Side-chain edits in a nanobody designed against a DUF1643 domain-containing protein

Target, a DUF1643 domain-containing protein: MSAIISECGKYRYRLDRDCSPPFEGSKVYAYFGVNPSTADASTDDATVRKWRGFTERNGGHRFIVGNVFCYRATDVKELRKVDDPFGPESVDYFQSILAEADILVPCWGSLSKLPKHLRGCPPQLLQWMLRSGKPVMCFGLTRCDQPKHPLMLGYDTPLQELAGSW

Starting nanobody (VHH): EVQLVESGGGVVQPGRSLRLSCAASGFDLIESTMHWVRQAPGKGLEWIGNIGFLLYRNYNPSLKSLVTISRDDSTNTLYLQMNSLRAEDTAIYYCARTTRGPDRDVSYFDSWGKGTLVTVSS

The two are predicted to dock like this:
């Protein structure tokens, strides 16, 4: 297990977790939430445990966690006061995650909890994923057509394909 | 080779609106943070705002209600919309790029246009 955290400690650009050794046909999954928590990067929280469970059940041997915003905050509303919610290396790490993963899974949930000026960002990241040529999957859509967050979902929830032009 | 070319400057009456353009070549705007900066006669550089990853925008608080930054990725062109222009908005307007570093520190801007002059005069 590892995490890429900025020198100033304010940003987490990626988090990596192994589920098993690679096996024939196994996949690397990349999940994208809203922003990282301030919890210790060496300890899995409830959401990371959910991503592990889904990865294992869907033929994955490893997963990567990215986010729309890389700024570490427990409450997403703290992003309202932040001048740079991405951090200086966010583009490079986002591109490296896209290159490394086999399957991309946006899962940031409803945009209504975001500060209003940031609500345009998750759809833009989705367009980057769709342009990558990699499969883009989700756990379903909210009533506002956003990819569901996995925390409250049972493991029997299927991954489904996101088509372009969303 | 990275190039930035501003246009749309000129003489404009107070109270009017003006849109400046910055044509970019040698890189894609979507991969960089782009800035507008101005310099009034006899003054230092004043950062106006930027647009970056995922169309995230920041503005100088003193100008926030008067300006809008946008871009058109299909033409690789950056825009500055300025409204309710005043004589104090007379300046040379520059577009600039950064690929890394603090968003508002002009010492980190790695490419600059030559500027376009806006004169607000009655």
């Amino acid at each position: 297990m590892s995490a890429i955290i900025s020198e100033c400690g304010k940003y987490r650009y990626r988090l990596d977790r192994d589920c098993s050794p690679p096996f024939e046909g196994s996949k690397v999954y990349a999940y994208f939430g809203v922003n990282p928590s301030t919890a210790d990067a060496s300890t899995d929280d409830a959401t990371v445990r959910k991503w592990r469970g889904f990865t294992e059940r869907n033929g994955g041997h490893r997963f990567i966690v990215g986010n729309v915003f890389c700024y570490r905050a427990t409450d997403v509303k703290e992003l309202r006061k932040v001048d740079d919610p991405f951090g200086p290396e966010s583009v490079d790490y986002f591109q490296s995650i896209l290159a490394e993963a086999d399957i991309l899974v946006p899962c940031w949930g409803s945009l209504s909890k975001l500060p209003k000026h940031l609500r345009g960002c998750p759809p833009q990241l989705l367009q980057w994923m769709l342009r990558s040529g990699k499969p883009v999957m989700c756990f379903g859509l909210t009533r506002c057509d956003q990819p569901k967050h996995p925390l409250m979902l049972g493991y029997d929830t299927p991954l489904q394909e996101l088509a372009g032009s969303w | 080779e990275v190039q930035l070319v501003e246009s749309g400057g000129g003489v404009v009456q107070p109270g009017r609106s003006l849109r400046l353009s910055c044509a970019a070549s040698g890189f894609d705007l979507i991969e960089s943070t782009m800035h507008w900066v101005r310099q009034a006669p006899g003054k230092g550089l004043e950062w106006i705002g930027n647009i970056g990853f995922l169309l995230y925008r920041n503005y100088n608080p003193s100008l926030k209600s008067l300006v809008t930054i946008s871009r058109d990725d299909s033409t690789n062109t950056l825009y500055l919309q300025m409204n309710s222009l005043r004589a104090e908005d007379t300046a040379i307007y520059y577009c600039a790029r950064t690929t890394r570093g603090p968003d508002r520190d002009v010492s980190y801007f790695d490419s600059w246009g030559k500027g376009t002059l806006v004169t607000v005069s009655s």

The target site comprised loop residues, mainly V82 to E89, and helical residues from S90 to Q95 and from H117 to R131. In the starting design, binder F53, L54, L55 and Y56 of CDR2 lay across a largely hydrophobic surface that included target F86, V91, L125 and W128. Binder I30 of CDR1 also touched target W128. In CDR3, binder R100 formed a salt bridge with target D92, while binder D103 sat near the like charge of target D84. Numbering is sequential along each chain and follows no antibody scheme. All structures and effects on binding were computed by a prediction model, and none was measured in a laboratory.

The first mutant carried I30R in CDR1, and predicted affinity rose. Like isoleucine, the arginine rested against target W128, but it brought a positive charge close to target R131. Binder E31 meanwhile gained a hydrogen bond to target Q95, which may have outweighed the repulsion. The edit was kept.

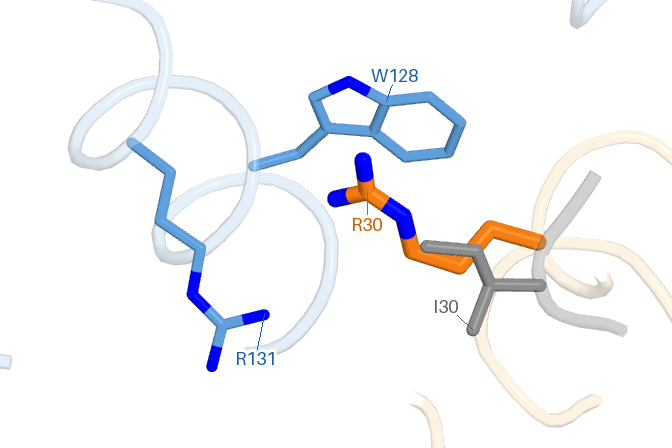
Binder edit I30R is shown with the old side chain in gray, the new one in orange and target residues W128 and R131 in blue. Dashes in these pictures mark polar contacts in a single prediction; the discussion ignores those that don't recur across predictions.

R30E in CDR1 and N58Q in CDR2 were together predicted to be beneficial. Binder E30 still lay against target W128, added a hydrogen bond to it and formed a salt bridge with target R131, replacing repulsion with attraction. Binder N58 had lacked a stable partner, whereas the longer glutamine reached the backbone of target D83 with a hydrogen bond. Either edit could have contributed, and both were carried forward.

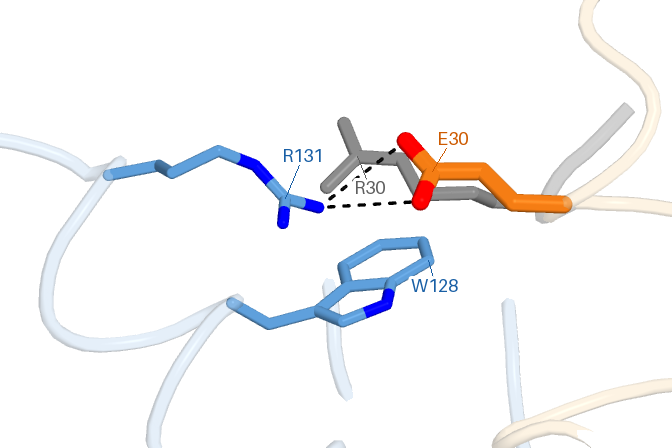
Binder edit R30E is shown with target W128 and R131.

Combining F53T and L54A in CDR2 with P102Y in CDR3 made predicted affinity fall sharply. In the best design so far, binder F53 contacted target F86, V91, F94 and W128, binder L54 contacted target F86, C121, Q124 and L125, and binder P102 touched target D84. The mutant could not be placed reliably, so its contacts were unknown. Shrinking two neighboring hydrophobic side chains probably left the site poorly filled, although the tyrosine may also have mattered. The edits were discarded.

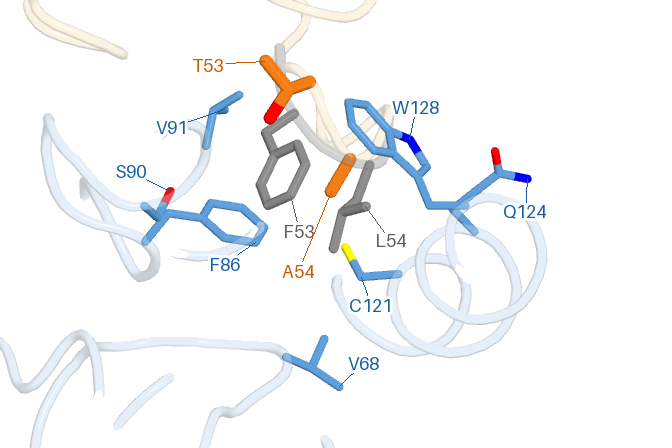
Binder edits F53T and L54A are overlaid on the earlier design's pose, with target residues including F86, V91, C121 and W128.

The CDR2 pair F53Y and Y56W was predicted to destabilize the complex greatly. No dependable binding orientation emerged, and neither edit was kept. Binder Y56 had rested on target P85, F86 and L118 while hydrogen bonding to the backbone of target D83. Both edits preserved aromatic character, but tryptophan is bulkier and lacks the tyrosine hydroxyl, while F53Y added a hydroxyl in hydrophobic surroundings. Either could have spoiled the fit.

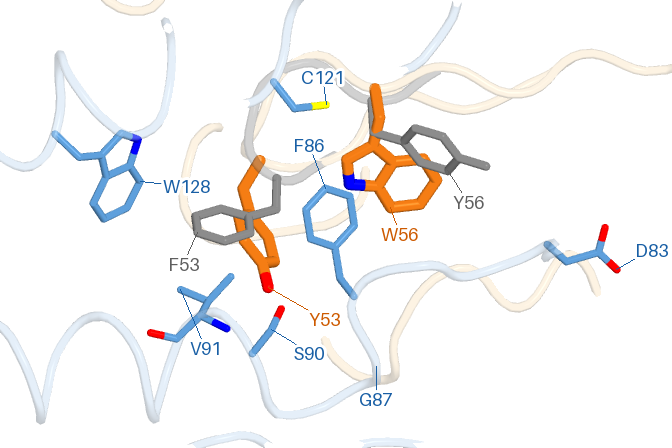
Binder edits F53Y and Y56W are overlaid on the earlier design's pose, with target residues including D83, F86, V91 and W128.

For E31T in CDR1 with P102L and Y108D in CDR3, the predicted effect was positive. Binder T31 retained contact with target V91 but lacked the glutamate's hydrogen bond to target Q95, so that bond appeared dispensable here. Binder L102 lay against target D84, as proline had, and binder position 108 had no lasting contact in either form. These contacts did not explain the gain. All three edits entered the best design so far.

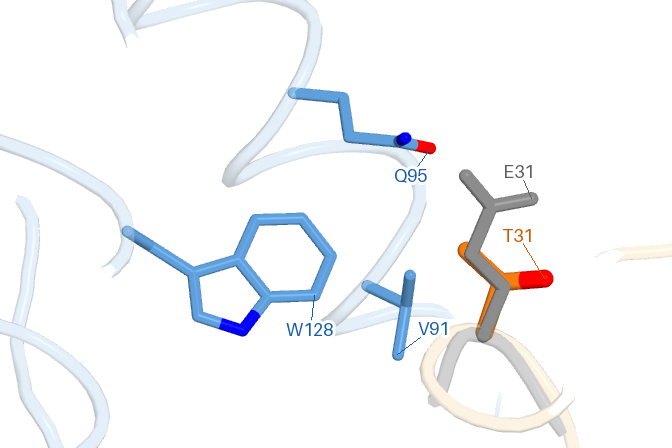
Binder edit E31T is shown with target V91, Q95 and W128.

V106I in CDR3 was predicted to be neutral. Neither side chain engaged the target consistently, so the extra carbon presumably had no surface to cover. Valine was retained.

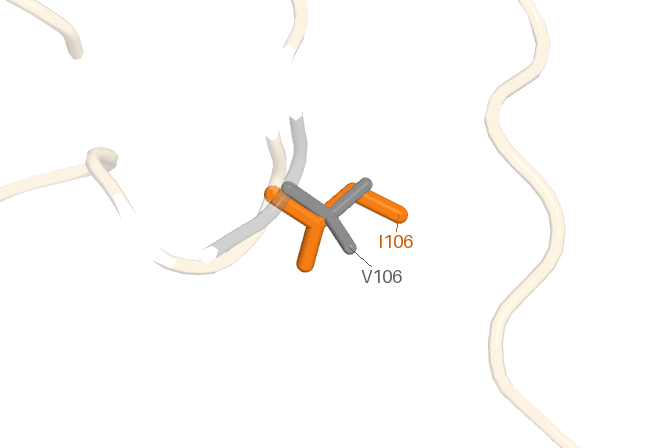
Binder edit V106I is shown, with no target residue close enough to draw.

With F53L in CDR2 and G101A and L102M in CDR3, predicted affinity fell. Binder L53 reached the same target residues as phenylalanine, plus S90, and binder L54 gained contact with target W128. Binder A101, like glycine, only grazed the target loop, and binder M102 stayed against target D84. A leucine may fill this aromatic surface less well than a flat ring does, but the contacts showed no clear loss and the edits were not separated. None was adopted.

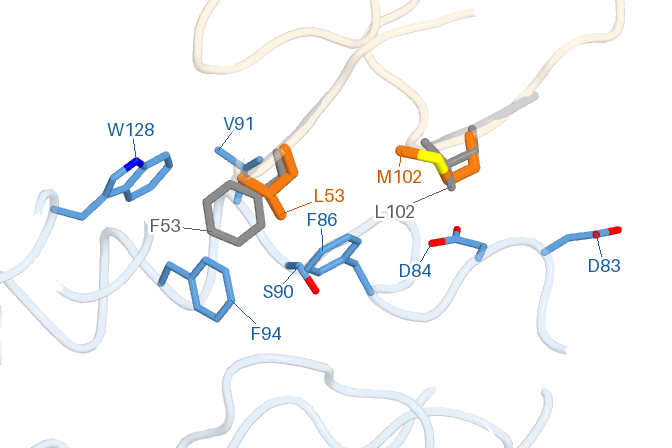
Binder edits F53L and L102M are shown with target residues including D84, F86, V91, F94 and W128.

D28T in CDR1 left predicted affinity essentially unchanged. Neither residue had a persistent partner on the target, suggesting that the negative charge here mattered little. The edit was not kept.

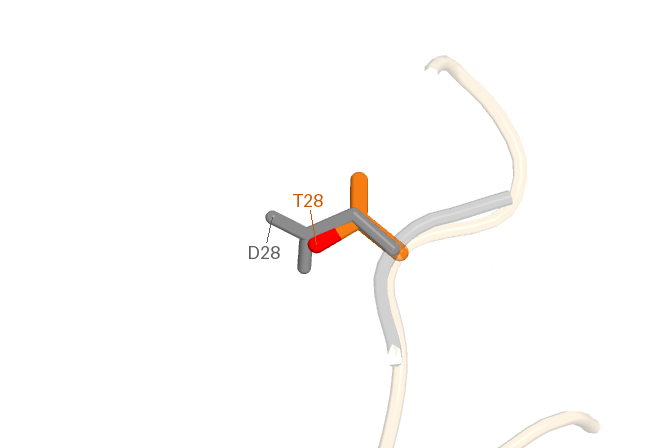
Binder edit D28T is shown, with no target residue within drawing range.

A mutant carrying T31Y, F53N and R104Y, one edit in each CDR, was predicted to be strongly deleterious. Binder N53 kept contact with target F86 and hydrogen bonded to target S90, but lost target V91, F94 and W128. R104Y removed a salt bridge to target D83. There were also gains: binder Y31 reached target W128, binder E30 hydrogen bonded to target Q124, and binder L54 extended to target F94 and W128. These apparently could not replace the aromatic packing and the charge pair, and the mutant was dropped.

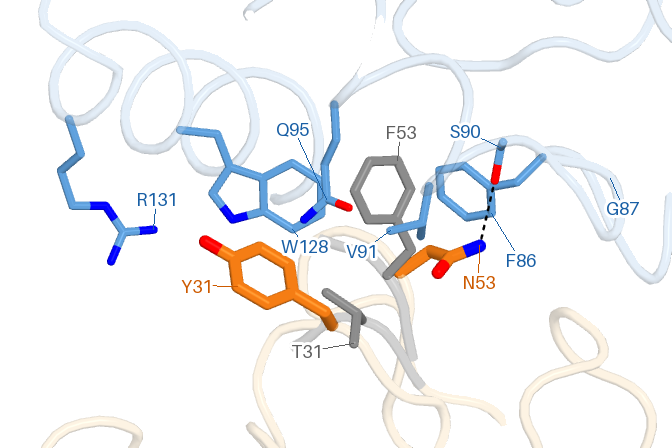
Binder edits F53N and T31Y are shown with target residues including F86, S90, V91 and W128.

Predicted affinity fell steeply when E30Y in CDR1 was paired with L54I in CDR2. The model gave no trustworthy arrangement of the complex. Tyrosine lacks the charge with which binder E30 had paired with target R131. Isoleucine branches closer to the backbone than leucine and might fit poorly among target F86, C121, Q124 and L125. The two possible causes could not be distinguished, and both edits were discarded.

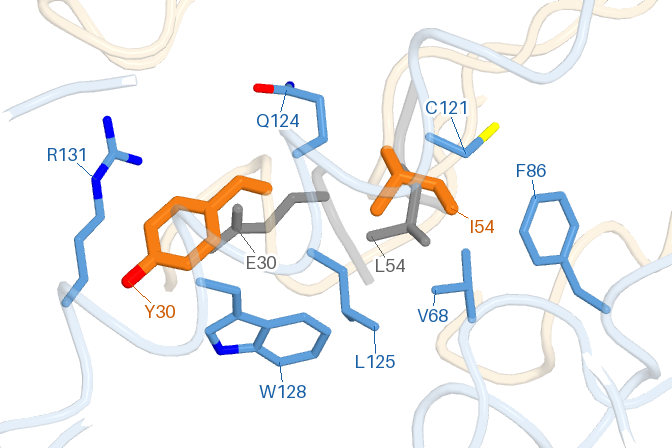
Binder edits L54I and E30Y are shown with target residues including F86, L125, W128 and R131.

E30D in CDR1, together with G101L and R104F in CDR3, had a large negative predicted effect. The shorter binder D30 preserved the salt bridge to target R131 and still touched target W128, but no longer hydrogen bonded to it. Binder L101 settled against target D84, while binder F104 only brushed target D83, the arginine's former salt bridge partner. Binder Q58 also lost a hydrogen bond to target D83. Trading polar bonds for hydrophobic bulk beside an acidic loop was a plausible cause, and no edit was retained.

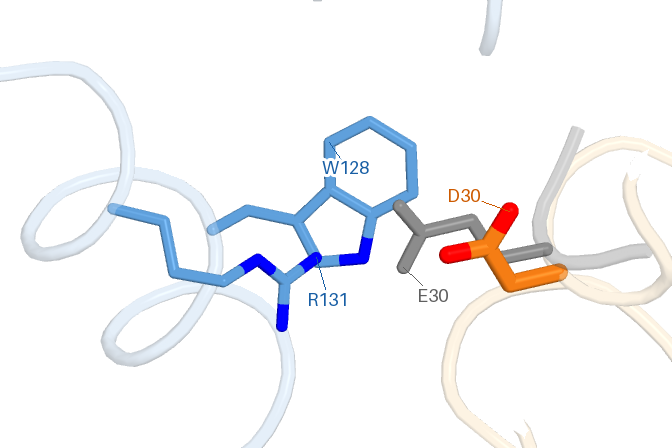
Binder edit E30D is shown with target W128 and R131.

L54W in CDR2 and R104K in CDR3 were predicted to destabilize the complex severely. Binder K104 maintained the salt bridge to target D83. Binder W54 kept the leucine's partners and added target F94 and W128, and binder L102 gained target F86, but binder F53 lost target F94. The large indole may have crowded its neighbor, so that wider contact came with a poorer fit. The best design so far stayed as it was.

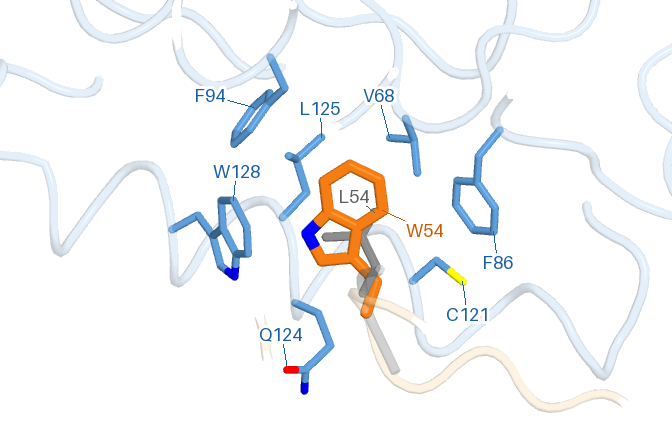
Binder edit L54W is shown with target residues including F86, F94, C121, L125 and W128.

The next mutant combined L29I in CDR1, R57T in CDR2 and D103S in CDR3, and was predicted to stabilize the complex. None of these positions held a stable target contact before or after, so direct interactions did not explain the result. Binder D103 had been near target D84 in the starting design, and reduced negative charge or altered loop shape might have helped. All three edits were carried forward.

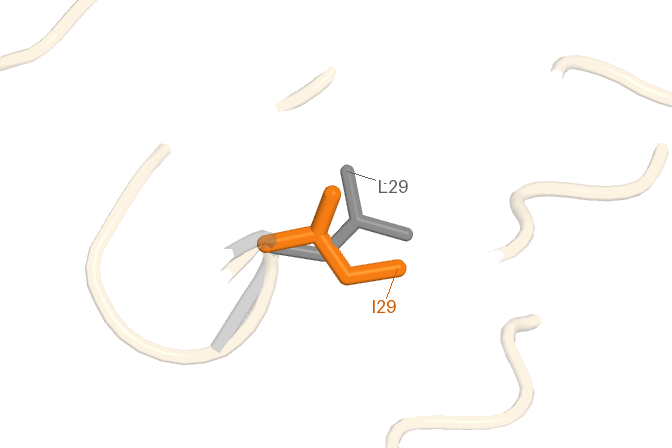
Binder edit L29I is shown, with no target residue near enough to include.

S32A in CDR1 with R100K in CDR3 had no appreciable predicted effect. Binder position 32 did not engage the target in either form. Binder R100 had lain against target P88 and formed salt bridges with target E89 and D92, whereas lysine merely skimmed P88. Those bridges apparently added little net stability, perhaps because water competes for such charges. The edits were not adopted.

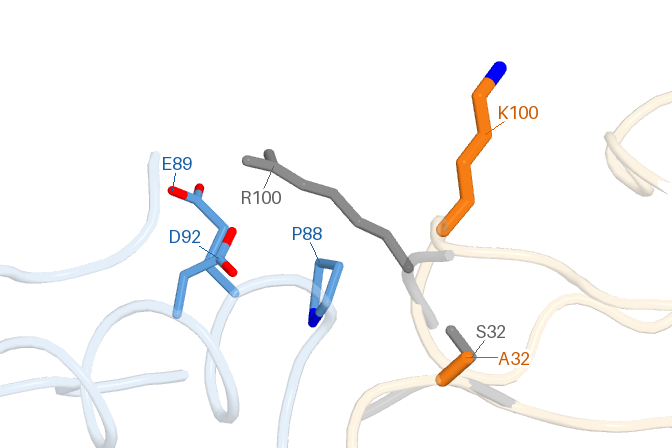
Binder edits R100K and S32A are shown with target P88, E89 and D92.

After T31F and T33A in CDR1 and L55D in CDR2, predicted affinity fell substantially. Binder F31 extended beyond target V91 to Q95 and W128, and binder L54 also gained target W128. Binder D55 remained against target Q124, and binder position 33 had no regular partner before or after. The contacts did not account for the fall, although crowding by the new ring or the cost of shielding aspartate from water were possible causes. The mutant was set aside.

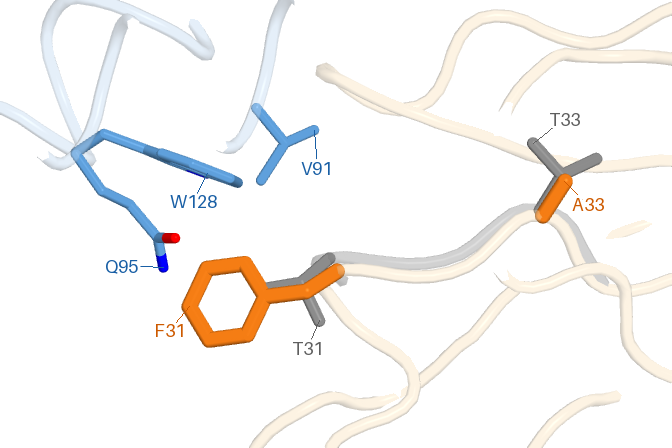
Binder edits T31F and T33A are shown with target V91, Q95 and W128.

The combination of E30D, F53L and G101Y, spanning all three CDRs, was predicted to be highly deleterious. Binder D30 held the salt bridge to target R131 but lost both packing and hydrogen bonding with target W128. Binder L53 kept the phenylalanine's partners, and binder L54 gained target F94. Binder Y101 lay along target D84, G87 and P88, hydrogen bonding to D84 and the G87 backbone, while binder R100 lost its bridge to target D92. E30D and F53L had each appeared in an earlier unfavorable mutant, which implicated them without isolating either. None of the edits was kept.

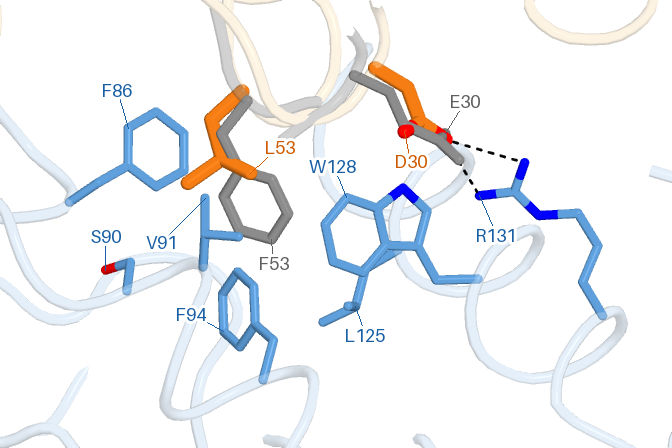
Binder edits F53L and E30D are shown with target residues including F86, V91, F94, W128 and R131.

L55V and Y56L in CDR2, with R104K in CDR3, were predicted to be neutral overall. Binder V55 still touched target Q124. Binder L56 kept target P85, F86 and L118, exchanged target H117 for C121, and lost the hydrogen bond to the target D83 backbone. Binder K104 and Q58 also lost bonds to target D83, and binder E30 lost its hydrogen bond to target W128, while binder L102 gained a backbone hydrogen bond to target D84. That bond and the preserved hydrophobic packing may have compensated, suggesting that none of the lost polar bonds was essential. The edits were not carried forward.

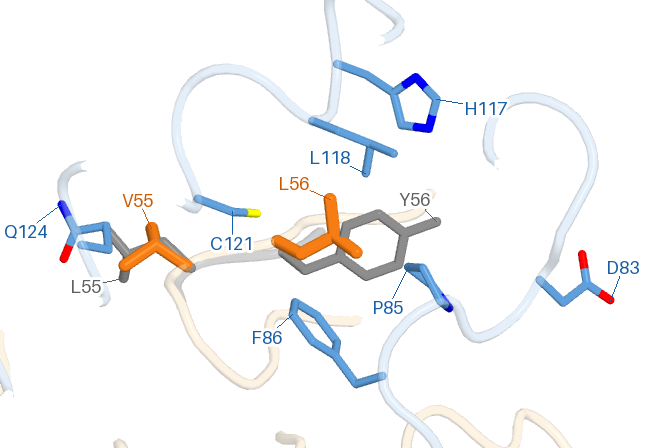
Binder edits Y56L and L55V are shown with target residues including D83, P85, F86, L118, C121 and Q124.

The best design overall differed from the start by L29I, I30E, E31T, R57T, N58Q, P102L, D103S and Y108D. Its predicted affinity was far higher than that of the starting nanobody, and its interface was modelled with confidence.

Final nanobody: EVQLVESGGGVVQPGRSLRLSCAASGFDIETSTMHWVRQAPGKGLEWIGNIGFLLYTQYNPSLKSLVTISRDDSTNTLYLQMNSLRAEDTAIYYCARTTRGLSRDVSDFDSWGKGTLVTVSS

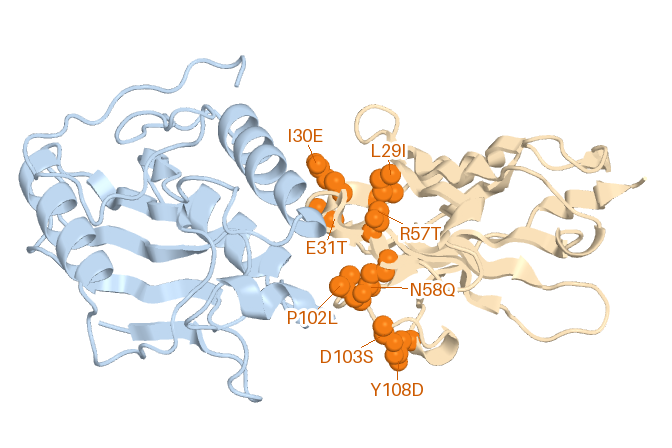
The whole final complex is shown with the target in pale blue, the binder in pale orange and the side chains that differ from the start as orange spheres.

The predictions favored a hydrophobic CDR2 center, with binder F53 against target F86, V91, F94 and W128, and binder L54 against target F86, C121, Q124 and L125. Every mutant that altered either position lost predicted affinity, although each also carried other edits. Binder positions 55 and 56 tolerated smaller hydrophobic residues. At binder position 30, glutamate was favored, pairing with target R131 while also reaching target W128. Around the target's acidic residues, the preferred design placed binder Q58 and R104 at target D83, binder L102 against target D84, and binder R100 at target E89 and D92, though either arginine could become lysine in a neutral mutant.

The predictions disfavored combinations that shrank, enlarged, reshaped or added polarity to binder positions 53 and 54, or that shortened or removed the acid at binder position 30. They also disfavored mutants with aromatic rings at binder positions 31 or 104, bulk at 101, or an acid at 55. Additional contacts often accompanied lower predicted affinity, so the favored pattern was an undisturbed phenylalanine and leucine pair with complementary charges around it.